# Side-chain swaps in a minibinder against a CaiF/GrlA family regulator

The starting design is a 93-residue minibinder with a helix followed by four strands, and it has no well-defined position on its target, a CaiF/GrlA family transcriptional regulator from Enterobacteriaceae.

Target sequence: MARKLKINPVIPECVADLKGYPLYIIVAYWGLRNNKTLTTTDVSRNFLITQQQSYDVLTYIYQEAQKQITATKRTLFNEHKRRISAFRILDIDKGILRTPKKRLHMPATTIYQLSQ

Starting binder sequence: EIEKEYEKSKKIFKKFDFDSFVSKDSRLVKGDKEVEYLKDKNGNLYLVYIFLAKIYKDKKGNKILITASLEIYYENGKIKIKFSKKIISFYYQ

All structures and effects on binding are computational predictions from a model of the interface, and none is measured. Each mutant is made from the current lead, initially the starting design, and compared with it. Every swap is in the binder.

## 1. D32W and L47W

The first mutant combines D32W in strand 1 with L47W in strand 2, and it ranks worse. Both swaps introduce a bulky indole ring, but neither design docks reliably, so contacts cannot explain the difference.

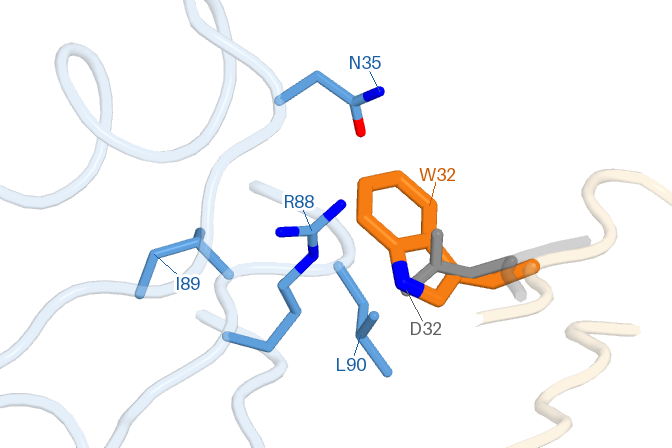
D32W is shown with the old side chain in gray, the new one in orange, and target residues N35, R88, I89 and L90 in blue. These views use one predicted model apiece and draw its polar contacts as dashes; the text counts only contacts that most of the models share.

## 2. K30Y

With K30Y in strand 1, computed binding goes down. Exchanging a flexible, positively charged side chain for an aromatic one leaves the binder's placement as uncertain as before.

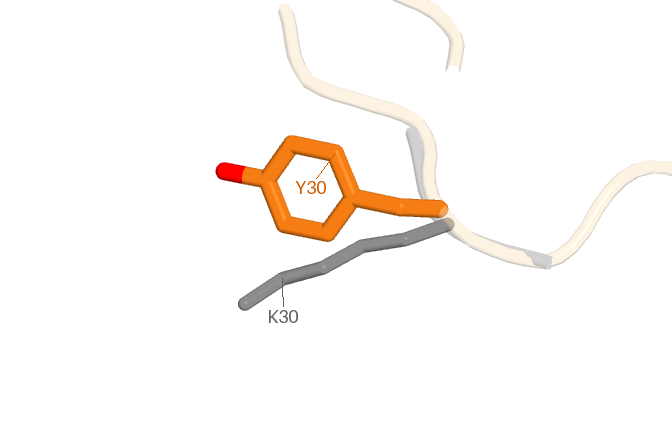
K30Y is shown with the old binder laid onto the new pose and no target residue close enough to draw.

## 3. I55W

The strand 2 swap I55W lowers predicted affinity. Tryptophan may be too large here, although without a dependable arrangement of the two chains this remains a guess.

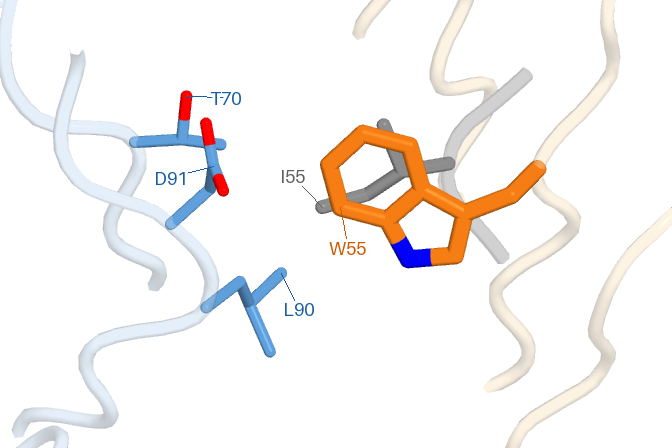
I55W appears beside target residues T70, L90 and D91.

## 4. I55N and Y92D

Pairing I55N with the loop swap Y92D gives a mutant that ranks worse. Both changes trade hydrophobic surface for small polar groups. The binder still finds no settled position, and the two effects cannot be separated.

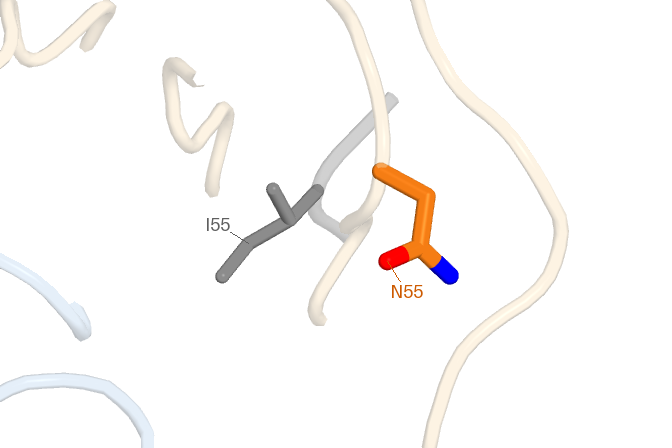
I55N is shown with the old binder superimposed on the new pose and no target residue within drawing range.

## 5. D32N and Y49Q

When D32N in strand 1 accompanies Y49Q in strand 2, predicted binding is improved, and the mutant becomes the current lead. The binder now takes up a defined position against the target's strands. Its N32 rests on target L90, while its Q49 hydrogen-bonds to target R74 and to the backbone of target T75.

A neutral amide is plausibly easier to place beside leucine than a charged aspartate, and glutamine can both donate and accept hydrogen bonds. This mutant alone does not show which swap matters more.

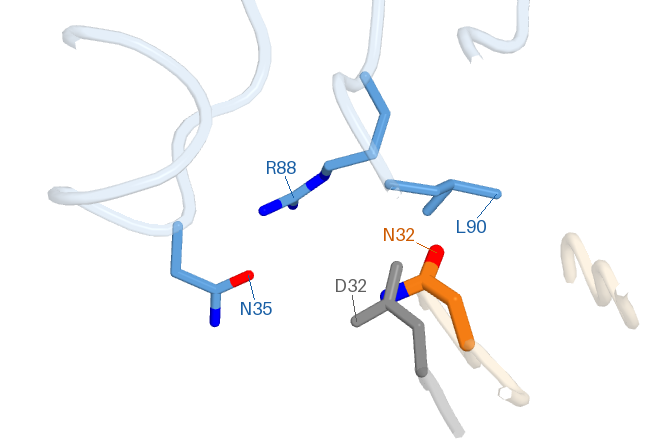
D32N is shown with target residues N35, R88 and L90.

## 6. E34S and T67Q

Together, E34S in strand 1 and T67Q in strand 3 are expected to reduce affinity. In the current lead, binder E34 forms salt bridges with target R74 and R88 and a hydrogen bond to target T37, while binder T67 lies against target T72. The mutant loses its defined placement. Serine has neither the charge nor the reach to bridge the arginines, which is a likely cause, though T67Q may contribute.

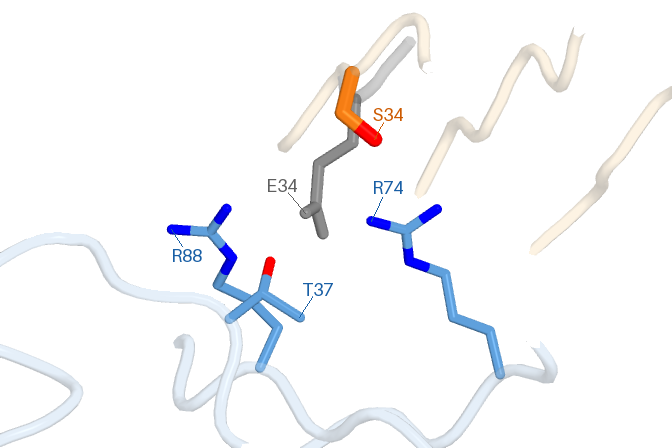
E34S is shown near target T37, R74 and R88, with the mutant laid onto the earlier design's pose.

## 7. N32Y

The single swap N32Y ranks worse. Binder N32 sits against target L90, whereas the tyrosine mutant cannot be placed with confidence. An aromatic ring might seem a natural partner for leucine, but the result suggests that this position suits a compact side chain.

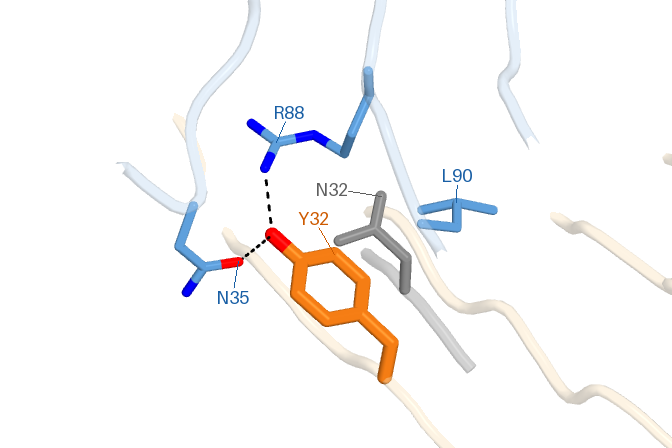
N32Y appears with target residues N35, R88 and L90.

## 8. Q49Y

Q49Y restores the original tyrosine, and computed binding goes down. The hydrogen bonds from binder Q49 to target R74 and the T75 backbone disappear along with the settled docking. Because binder N32 is retained, this mutant isolates the glutamine and shows that D32N is insufficient by itself. A rigid phenol probably cannot reproduce the bonding geometry of the flexible amide.

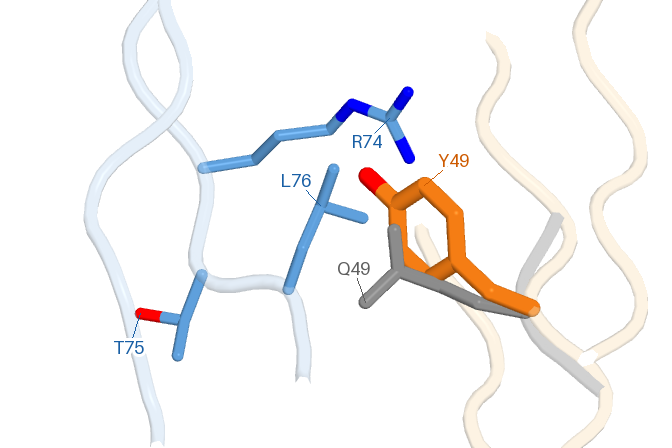
Q49Y is shown beside target R74, T75 and L76, with the mutant superimposed on the earlier design's pose.

## 9. F90L

After F90L in strand 4, predicted binding is essentially unchanged. Binder F90 leans on target Q66, while the smaller leucine only grazes target Q66 and T70. The ring's closer contact therefore seems to add little. The current lead keeps phenylalanine.

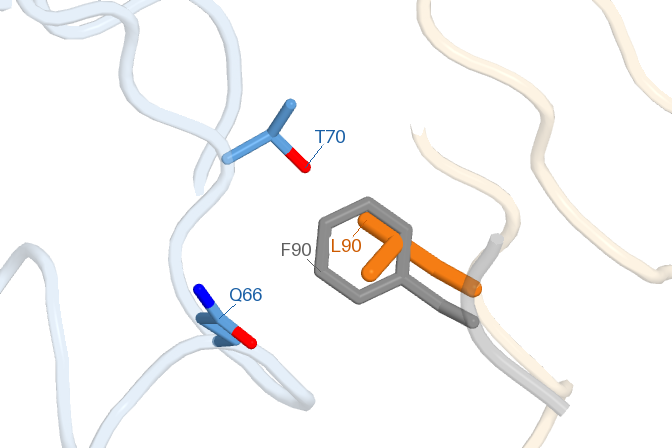
F90L is shown with target residues Q66 and T70.

## 10. V29I and N32V

For the strand 1 pair V29I and N32V, predicted affinity is lower. Binder V29 has no persistent partner on the target, binder N32 touches target L90, and the mutant has no reliable position. Valine is compact but branched and nonpolar, so position 32 may need polarity as well as modest size. The accompanying V29I keeps that inference tentative.

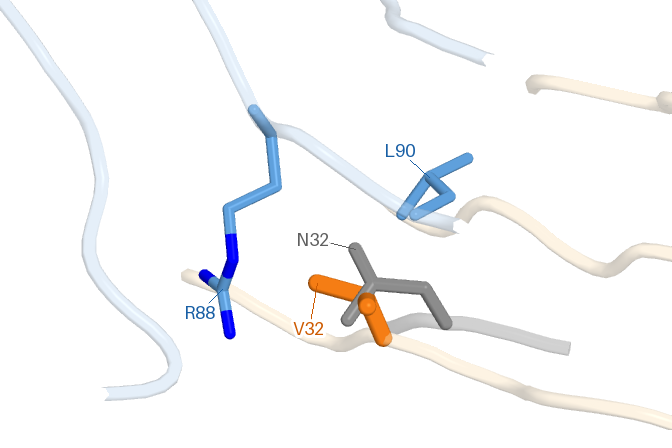
N32V appears beside target residues R88 and L90.

## 11. S9G

The helix swap S9G reduces predicted binding. Binder S9 makes no lasting contact with the target, yet the docking becomes uncertain, so no direct interaction explains the result. Glycine generally destabilizes helices and may loosen the fold that supports the binding strands.

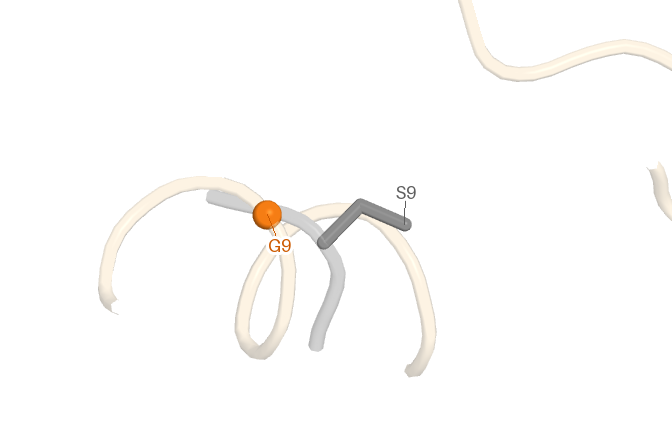
S9G is shown with no target residue near enough to draw.

## 12. I55L

With I55L in strand 2, the mutant ranks better and becomes the current lead. Binder I55 lies against target T70 and L90, whereas leucine meets target T70 and D91. Elsewhere, binder K63 loses its salt bridge to target D91, and binder K86 its hydrogen bond to target Y62.

The contacts do not clearly explain the gain. Since the isomers differ only in branching, a better fit of shape is plausible. A preference for a medium aliphatic residue would also agree with the tryptophan and asparagine mutants, although those lack a defined interface.

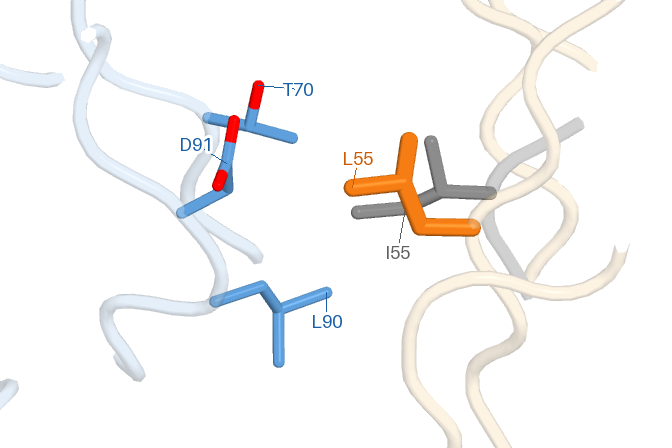
I55L is shown among target residues T70, L90 and D91.

## 13. E36D and L38F

E36D and L38F are combined in strand 1, and computed binding goes up. Both pass into the current lead. Binder D36 preserves the glutamate's salt bridge to target R74 and its contact with target L76. Binder L38 touches target F77, while the phenylalanine covers both L76 and F77.

The broader ring plausibly suits this hydrophobic patch, but the shorter acid may also help. The gain comes despite the loss of binder N32's contact with target L90 and of the hydrogen bonds from binder E34 to target T37 and from binder Q49 to target R74.

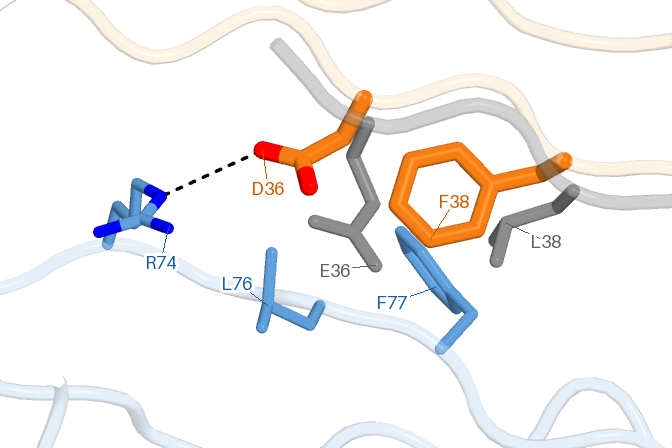
E36D and L38F appear with target residues R74, L76 and F77.

## 14. Y46F

Y46F in strand 2 is expected to enhance affinity and is carried forward. Binder Y46 rests against target K81, and phenylalanine keeps that contact while adding target F77. Removing the hydroxyl probably lets the ring settle into a less polar setting.

Changes nearby may contribute. Binder K41 gains a backbone-to-backbone hydrogen bond with target E79, and binder Q49 recovers its bond to target R74, although binder D36 no longer touches target L76.

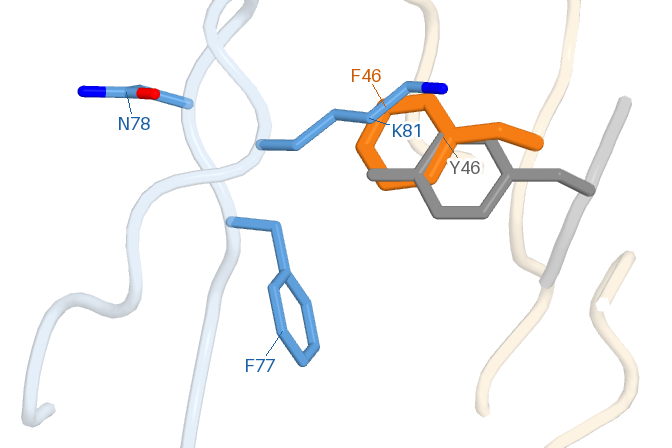
Y46F is shown with target residues F77, N78 and K81.

## 15. K39Y and T67E

The mutant carrying K39Y in strand 1 and T67E in strand 3 ranks worse. Binder K39 brushes target N78 and E79, and tyrosine brushes only E79. Binder E67 makes fuller contact with target T72 than threonine does. Meanwhile binder L55 reaches target L90, and binder F90 loses its contact with target Q66.

These mixed changes offer no clear cause. Partly burying a carboxylate could be costly, but neither swap is tested alone.

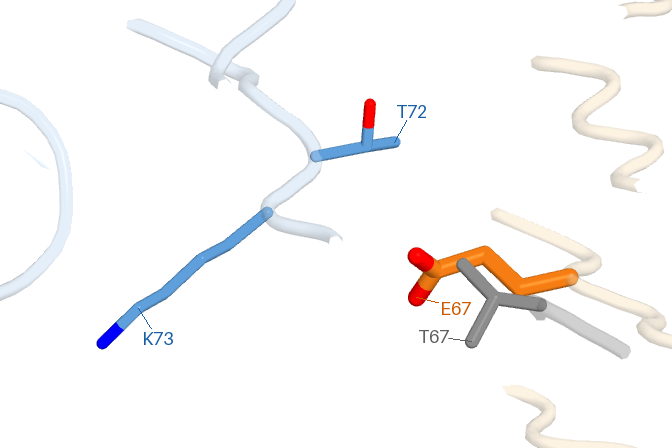
T67E appears beside target residues T72 and K73.

## 16. F38I and Q49W

With F38I in strand 1 and Q49W in strand 2, predicted affinity is far lower. In the current lead, binder F38 covers target L76 and F77, and binder Q49 hydrogen-bonds to target R74 and the T75 backbone. The mutant has no dependable docking. Isoleucine offers less surface than the ring, and tryptophan replaces the amide with bulk. The large drop may reflect disruption of neighboring anchors on the same target strand, in unknown proportions.

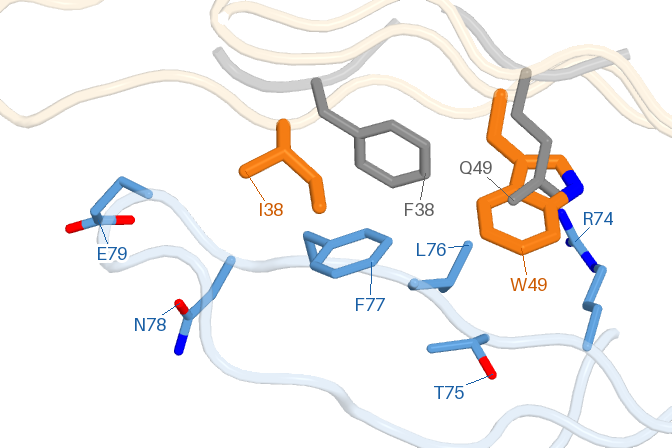
Q49W and F38I are shown along target residues R74 through E79.

## 17. V29I, K41E, I72V and I81T

This mutant combines V29I in strand 1, K41E in a loop, I72V in strand 3 and I81T in strand 4, and predicted binding is improved. It becomes the current lead. Binder E41 keeps the backbone hydrogen bond with target E79, fits more closely against that residue, and adds a hydrogen bond to target H80, for which a carboxylate is a suitable partner.

The other three positions make no sustained target contact before or after. K41E thus offers the most visible explanation, but the others could act through the binder's fold.

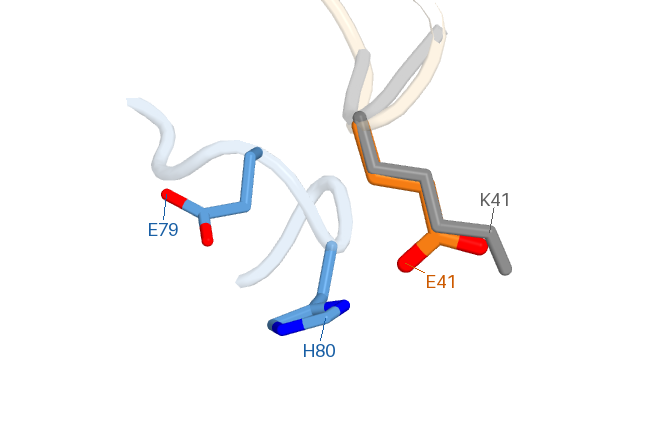
K41E is shown with target residues E79 and H80.

## The final design

Mutant 17 is the best design overall and ranks far better than the start, with a confidently predicted interface. It carries V29I, D32N, E36D, L38F, K41E, Y46F, Y49Q, I55L, I72V and I81T.

Final binder sequence: EIEKEYEKSKKIFKKFDFDSFVSKDSRLIKGNKEVDYFKDENGNLFLVQIFLAKLYKDKKGNKILITASLEVYYENGKIKTKFSKKIISFYYQ

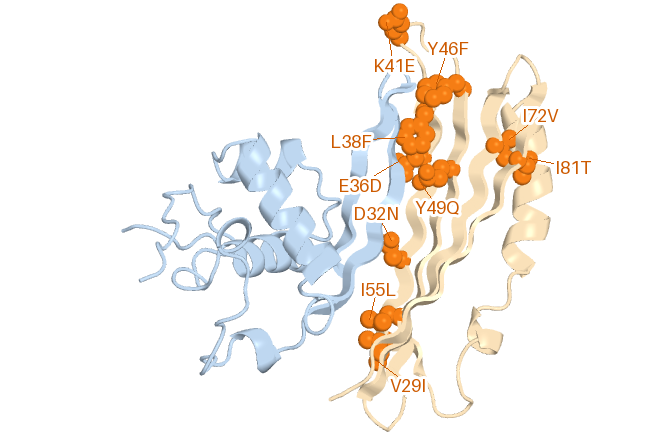
The final complex is shown with the target in pale blue, the binder in pale orange, and side chains that differ from the start as orange spheres.

## What this target wants from a binder

The predictions favor a sheet that follows the target's strand from T70 to N78 and matches its changing chemistry. At the polar center, they favor glutamine at binder position 49, bonding to target R74 and the T75 backbone. Acids at binder positions 34 and 36 pair with target R74, and the former also with R88.

The hydrophobic patch at target L76 and F77 appears to suit nonpolar rings, supplied by binder F38 and F46 with support from L47. Beyond it, binder E41 engages target E79 and H80. Toward the other end, the predictions favor leucine at binder position 55, against target T70 and D91, and a small neutral amide at position 32, which joins binder K30 on target L90. Binder F51 and L65 lie against target T72, and binder K63 bonds to target T70 and D91 in the final model, but these three are untested. Binder position 90 tolerates either phenylalanine or leucine.

Single swaps support binder Q49, L55 and F46 most directly. They argue against tyrosine at binder positions 32 and 49, glycine at position 9 in the helix and, in the starting design, large aromatics at positions 30 and 55. Combined swaps suggest, less firmly, avoiding removal of the acid at 34, longer polar residues at 67, and loss of the ring at 38 together with added bulk at 49.